# Changing a minibinder against an ExbD/TolR protein

A lysine stood on a loop at the edge of the site, a charged landmark beside a strand and a methionine-rich helix. The target was an ExbD/TolR family protein from Ferrovum, possibly a single domain, and the binder had 77 residues. All structures and outcomes here were model predictions, and experiments might tell a different story.

Target sequence: TGVASKMPKSSTTTALEPPKVLVNVDDEGDITVEGQKLTAEALTVRLKAQGDPDKVVVTIAGEKTTSLQSMMKVMDACRQAGIAQIGLAAHATEEAH

Starting binder: QSAAERFAREISEEFNADALVIPNDGSYIIRAGSEVRRLTDRGLRRMLRLMAAVLETGDPDFTLREFFAEIAAANRQ

Backbone model:
Amino acid sequence: TGVASKMPKSSTTTALEPPKVLVNVDDEGDITVEGQKLTAEALTVRLKAQGDPDKVVVTIAGEKTTSLQSMMKVMDACRQAGIAQIGLAAHATEEAH
Amino acid sequence: QSAAERFAREISEEFNADALVIPNDGSYIIRAGSEVRRLTDRGLRRMLRLMAAVLETGDPDFTLREFFAEIAAANRQ
Repeated sequence: TGVASKMPKSSTTTALEPPKVLVNVDDEGDITVEGQKLTAEALTVRLKAQGDPDKVVVTIAGEKTTSLQSMMKVMDACRQAGIAQIGLAAHATEEAH
Repeated sequence: QSAAERFAREISEEFNADALVIPNDGSYIIRAGSEVRRLTDRGLRRMLRLMAAVLETGDPDFTLREFFAEIAAANRQ
């Protein structure tokens, strides 16, 4: 039967996927990573612990209504950690058509 | 496609969201609607002006929606 299942154990060690950190920011400016609420200073420390900042990718996800000020506070924390690539995402409302 | 362009596309698809990718080297890429684009000089200047204004004033009412819309409009010119 299927030869494609020759290695069913999925024992492939963590492939070299880039370390990705998702940072959530709510409308009140509260920062959460993996369900843990963090200050901006704690976020910087957490990101420095991720390893080579040139390889860490951070996505900062907020709502359309989240203030730019709040998002920039988080961006600043990421830049203080030396993160090379930062993405800002705003959840879209569904298009009306 | 650059790595930054791929990243912006992946963010938009994963979150069904507009995205702005800000690489540390100063190159900037925005997704507005369904297309990924590099910032033009106008788009970049608008982005930087908006960010600087918020840094100066601390305006809590200027949102991501307005930010992305302003940049996208400037970028289309």

The starting binder paired its first strand with the target's Ile86 to Ala90, laid its second helix against the target's Met72 and Met75, and met the lysine, Lys64, with its third helix. Each variant was compared with the reference, the best design up to that point.

## 1. Positions 7 and 55

With arginine in place of both Phe7 and Leu55, in the binder's first and second helices, the variant scored far above the start and became the reference. Phe7 had rested on the target's Val57, Gln85 and Gly87, whereas Arg7 only grazed Val57. Arg55 kept leucine's contact with the target's Met72 and added a salt bridge to Asp76. That pairing plausibly helped, but the changes came together, and the binder's Asp18 also gained a bridge to the target's Lys64.

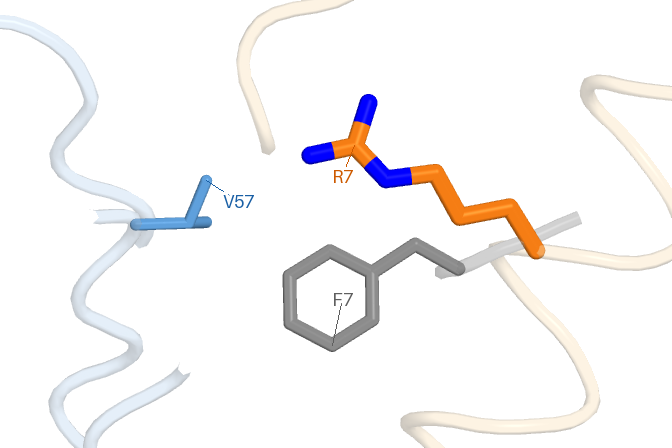
Arginine in place of Phe7 near the target's Val57, with the old binder overlaid on the new pose, the old side chain gray, the new orange and target residues blue. These views use one predicted model apiece and draw its polar contacts as dashes; a bond that most other predictions lack is treated as absent in the text.

## 2. Positions 19 and 68

Tryptophan in place of the binder's strand residue Ala19, with tyrosine in place of Phe68 in its third helix, was inferior by the score. Trp19 added packing against the target's Lys64 and Ala90. Tyr68 traded packing on the target's Leu88 to Ala90 for hydrogen bonds to that backbone, perhaps a poor exchange on a nonpolar patch.

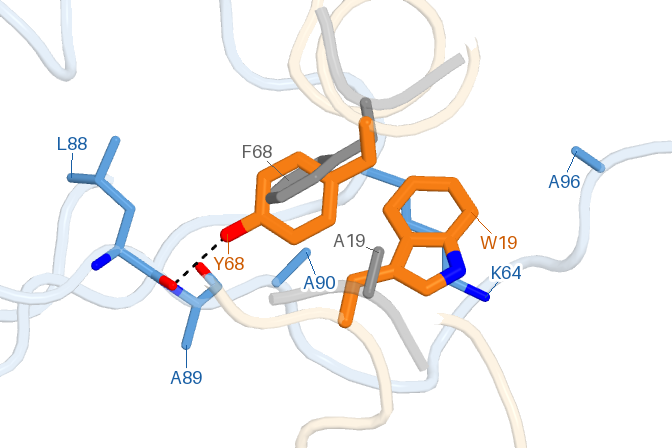
Tryptophan in place of Ala19 and tyrosine in place of Phe68, by the target's Lys64 and Leu88 to Ala90.

## 3. Positions 55 and 65

Glutamate in place of the binder's helical Arg55 and Arg65 made it less likely to bind, by the model. Glu55 still touched the target's Met72 but lost the bridge to Asp76. Glu65 kept its contacts with the target's Lys64 and removed a close pairing of like charges; any benefit was apparently outweighed.

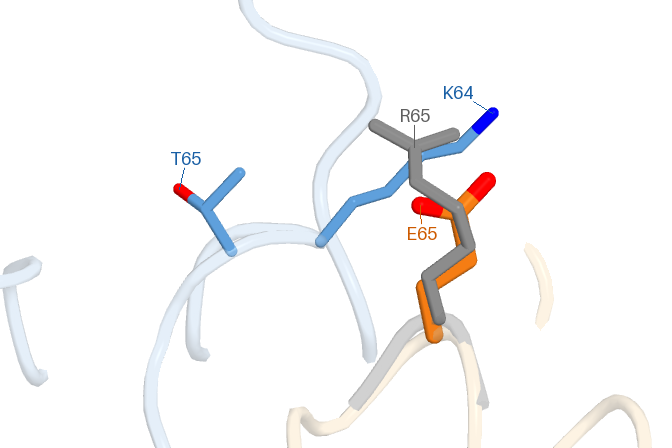
Glutamate in place of Arg65, beside the target's Lys64 and Thr65.

## 4. Positions 54 and 68

A variant with isoleucine in place of the binder's second-helix Val54 and tyrosine in place of Phe68 scored below the reference. Ile54 kept valine's partners, the target's Leu68, Gln69 and Met72. Tyr68 again hydrogen-bonded to the target's backbone and lost packing on Leu88, making it the likelier cause.

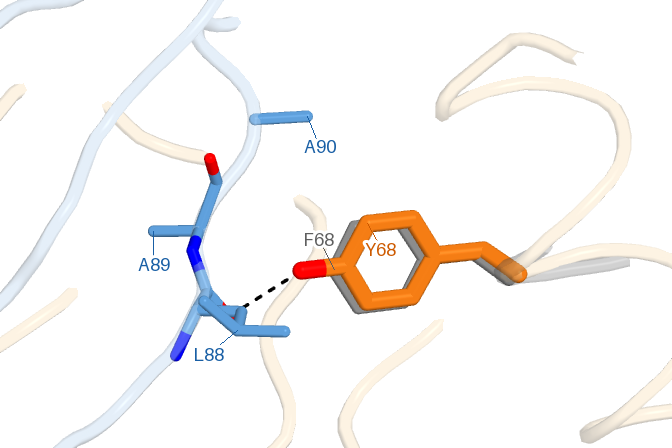
Tyrosine in place of Phe68, near the target's Leu88, Ala89 and Ala90.

## 5. Position 23

Serine in place of Pro23, just beyond the binder's first strand, was superior by the score and was carried forward. Proline had touched the target's Gln85 and Ile86; serine touched only Gln85. The strand pairing shifted, with the binder's Leu20 regaining a backbone bond to the target's Leu88 and Ala19 losing one to Ala90. Removing proline's rigid ring may have let the strand settle.

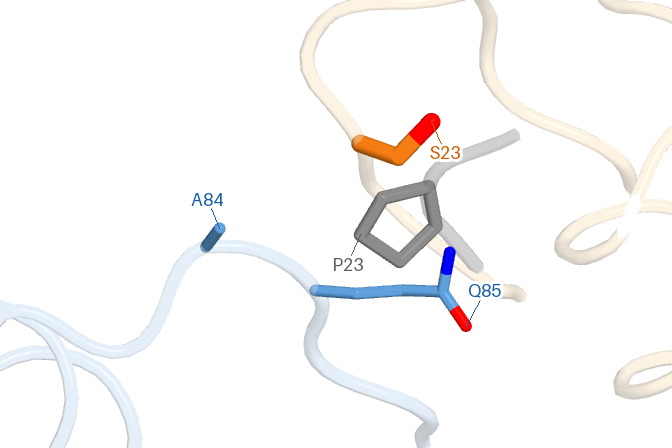
Serine in place of Pro23 near the target's Ala84 and Gln85, with the old binder overlaid on the new pose.

## 6. Position 15

Isoleucine in place of Phe15, in the binder's first helix, scored below the new reference. The ring had reached the target's Leu22, while isoleucine merely brushed Thr59, Ala61, Ala89 and His91. The shorter side chain probably left this patch underfilled.

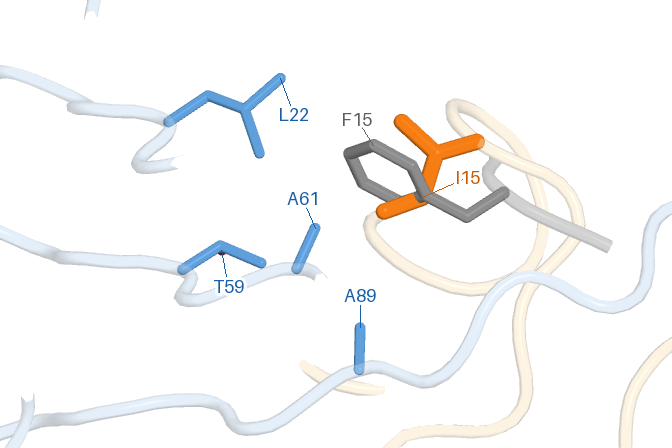
Isoleucine in place of Phe15, among the target's Leu22, Thr59, Ala61 and Ala89.

## 7. Position 65

Glutamine in place of Arg65, in the third helix, left the binder less likely to bind, by the model. Both residues packed on the target's Lys64 and bonded to its backbone. However, the binder's Asp18, Thr63 and Leu64 lost contacts with that lysine, suggesting an indirect cost.

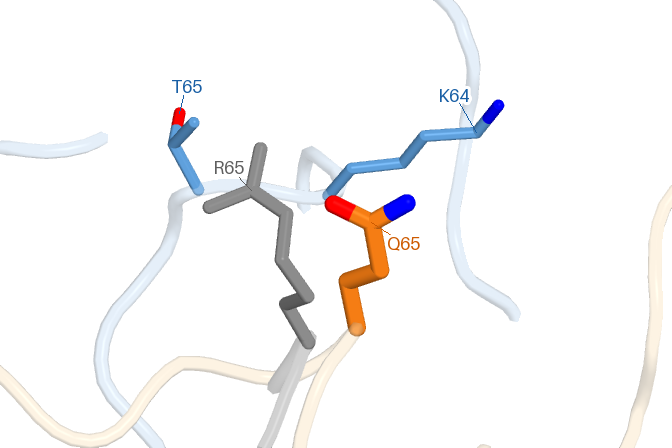
Glutamine in place of Arg65, beside the target's Lys64 and Thr65.

## 8. Positions 20 and 55

With isoleucine in place of the binder's strand residue Leu20 and serine in place of Arg55, the variant scored far below the reference. Ile20 kept the backbone bond to the target's Leu88 but no longer packed against it. Little Ser55 hardly reached the target's Met72 and lost the Asp76 bridge. Either loss could have mattered.

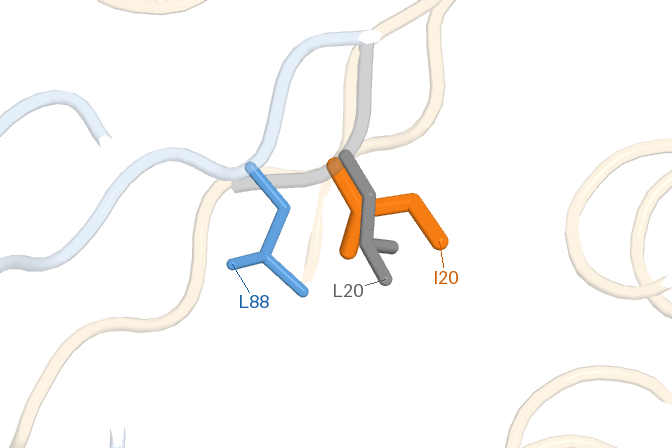
Isoleucine in place of Leu20, next to the target's Leu88.

## 9. Position 62

Tyrosine in place of Phe62, in the loop before the binder's third helix, proved inferior by the score. Both rings packed on the target's Leu68, and the backbone bond survived. The hydroxyl gained no partner on the target, while the binder's Asp18 and Thr63 lost their bonds to the target's Lys64, possibly through a small shift.

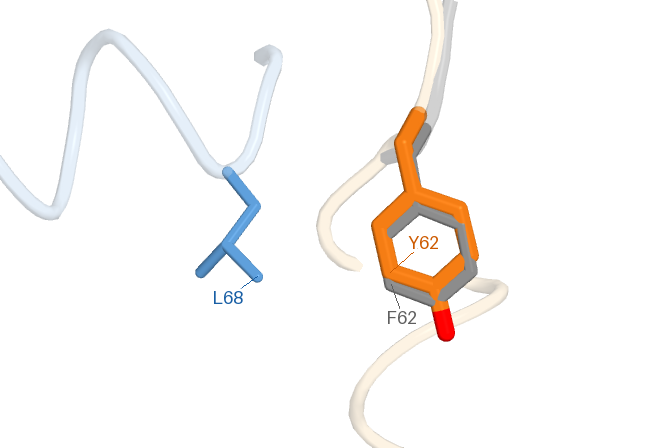
Tyrosine in place of Phe62, against the target's Leu68.

## 10. Position 54

Isoleucine in place of the binder's Val54, now alone, scored about level with the reference and was not kept. Contacts with the target's Leu68, Gln69 and Met72 were unchanged. The extra carbon seemed tolerated, pointing further toward tyrosine as the problem in variant 4.

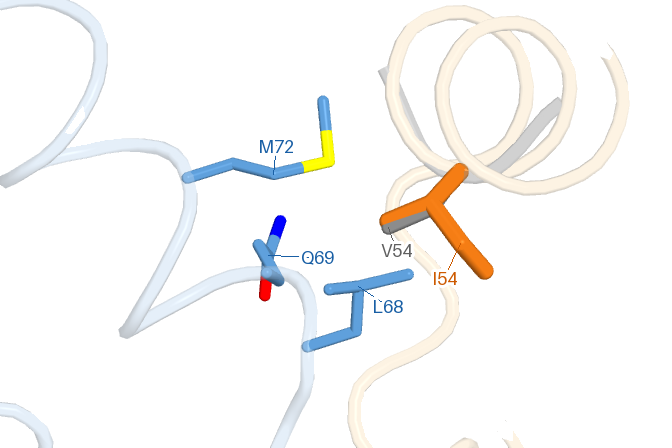
Isoleucine in place of Val54, facing the target's Leu68, Gln69 and Met72.

## 11. Position 63

Serine in place of the binder's loop residue Thr63 scored below the reference. Like threonine, it bonded to the backbone of the target's Lys64 and touched Thr65, so its own contacts did not explain the drop. The binder's Asp18 again lost its salt bridge.

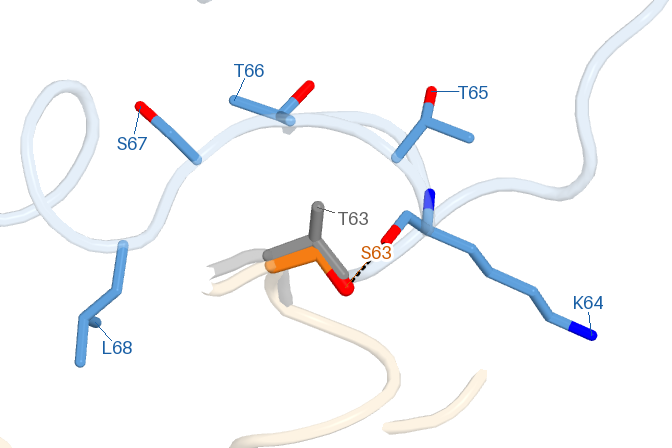
Serine in place of Thr63, alongside the target's Lys64 to Leu68.

## 12. Position 16

Lysine in place of Asn16, just before the binder's first strand, left it about as likely to bind, by the model, and the reference stood. A glancing contact with the target's Ala92 became a backbone bond, while the binder's Thr63 lost one of its hydrogen bonds. The new side chain found no target partner.

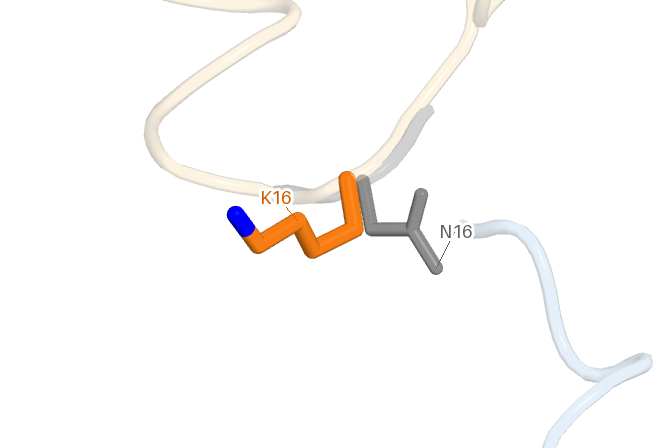
Lysine in place of Asn16, with no target residue close enough to draw.

## 13. Positions 19 and 64

Aspartate in place of the binder's Ala19, with arginine in place of Leu64 in its third helix, was far inferior by the score. Ala19 had only skimmed the target's Leu88, but Leu64 had nestled among the target's Gly62, Lys64, Met71 and Ala90. The variant could not be placed reliably, so its contacts were unknown; charge in that pocket was one suspect.

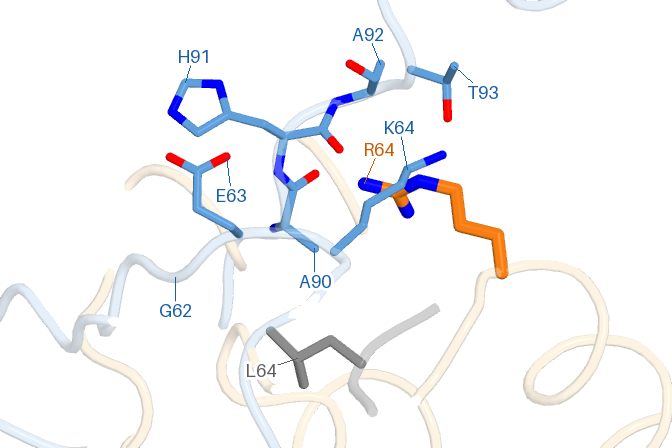
Arginine in place of Leu64, overlaid on the earlier design's pose, near the target's Gly62 to Lys64 and Ala90 to Thr93.

## 14. Positions 15 and 17

Lysine in place of the binder's Phe15 and serine in place of its strand residue Ala17 made binding far less likely, by the model. Lys15 still touched the target's Leu22 and added His91, and Ser17 sat closer to the target's Ala90 and His91 than alanine had. Polar groups may have suited this largely nonpolar surface poorly, though neither change was tested alone.

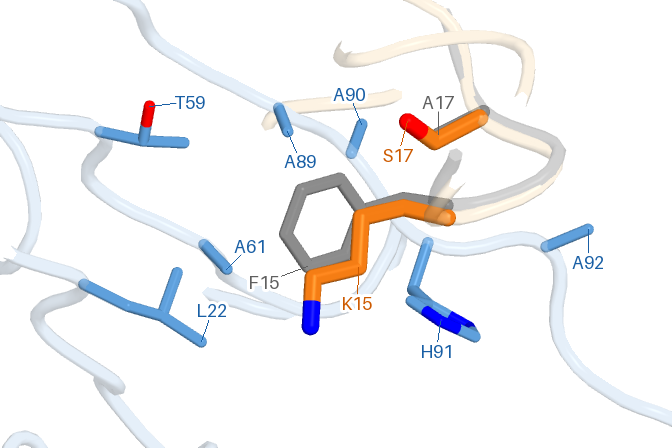
Lysine in place of Phe15 and serine in place of Ala17, near the target's Leu22, Ala90 and His91.

## 15. Positions 7 and 22

With lysine in place of the binder's Arg7 and asparagine in place of its strand residue Ile22, the design scored below the reference. Arg7 had by now packed on the target's Val57 and hydrogen-bonded to Gln85; lysine kept only the packing. Asn22 preserved the backbone bond to the target's Ile86, but asparagine generally suits strands less well, so either change could have contributed.

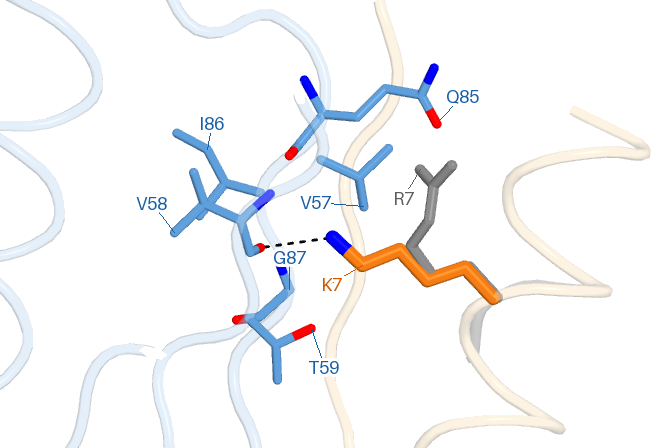
Lysine in place of Arg7, near the target's Val57 and Gln85.

## 16. Position 64

On its own, arginine in place of the binder's Leu64 scored far below the reference. It bonded to the backbone of the target's Glu63 and Thr66 and touched Leu68 and Met71, but abandoned leucine's packing on Gly62, Lys64 and Ala90. New polar bonds apparently could not replace a snug nonpolar fit, which might also explain variant 13.

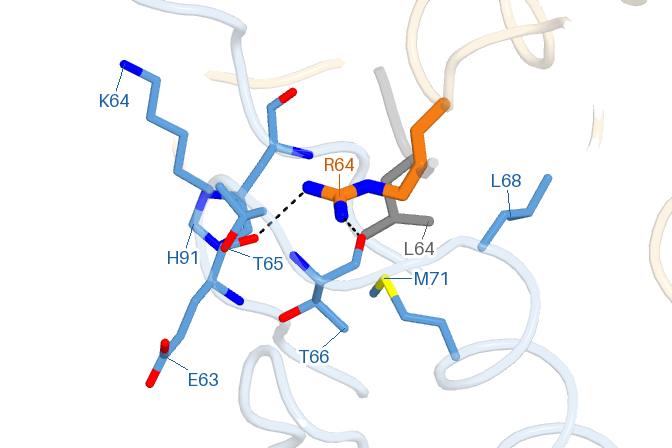
Arginine in place of Leu64, among the target's Glu63, Thr66, Leu68 and Met71.

## 17. Position 67

Leucine in place of Phe67, in the binder's third helix, was inferior by the score. Both packed on the target's Leu68, so the contacts offered no clear reason; the larger ring may simply have covered it better.

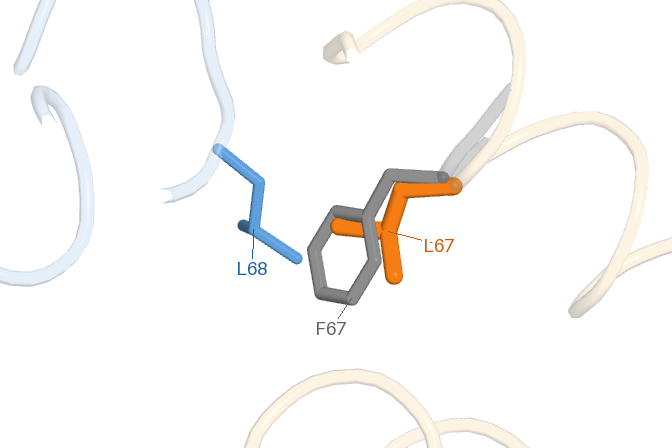
Leucine in place of Phe67, against the target's Leu68.

## 18. Positions 20 and 68

Alanine in place of the binder's Leu20, with arginine in place of its Phe68, was far less likely to bind, by the model. The original residues had packed on the target's Leu88 and Ala90, respectively. No trustworthy pose emerged, but shrinking one and charging the other plausibly disrupted the cover over the target's strand.

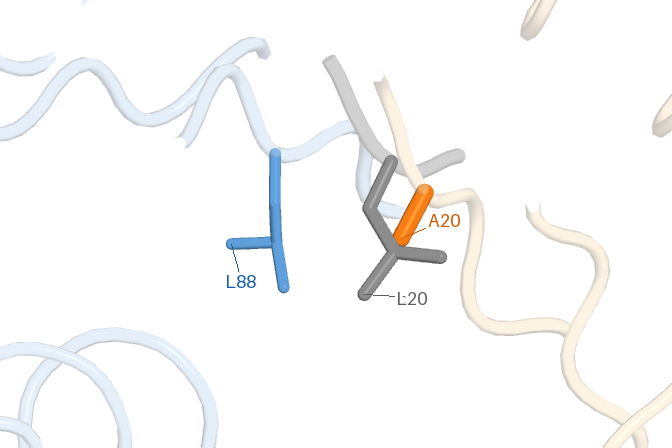
Alanine in place of Leu20, with the target's Leu88.

## What the target favored

The best design was variant 5, with arginine in place of Phe7 and Leu55 and serine in place of Pro23. It scored far above the start, with a confidently predicted interface.

Final binder: QSAAERRAREISEEFNADALVISNDGSYIIRAGSEVRRLTDRGLRRMLRLMAAVRETGDPDFTLREFFAEIAAANRQ

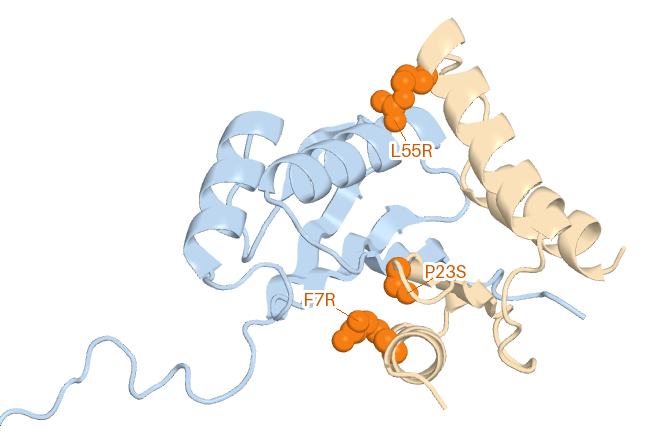
The final complex, with the target pale blue, the binder pale orange and side chains differing from the start as orange spheres.

The predictions favored a binder strand paired with the target's Ile86 to Ala90, followed by serine rather than proline at position 23. Around it they favored nonpolar binder side chains: Leu64 by the target's Met71, Leu20 on Leu88, Phe15 on Leu22, Phe68 on Ala90, and Phe62 and Phe67 on Leu68. The binder's position 54 accepted valine or isoleucine.

Polar contacts complemented this packing. The binder's Arg55 met the target's Asp76 and its Arg7 met Gln85, although neither was tested alone. Around the target's Lys64, the model preferred the binder's Thr63 and Arg65, and loss of the bridge from the binder's Asp18 often accompanied poorer results.

Above all, the predictions argued against arginine at the binder's position 64. They also disfavored smaller side chains at 15 and 67, a ring hydroxyl at 62 and probably 68, and trading nonpolar packing for extra hydrogen bonds.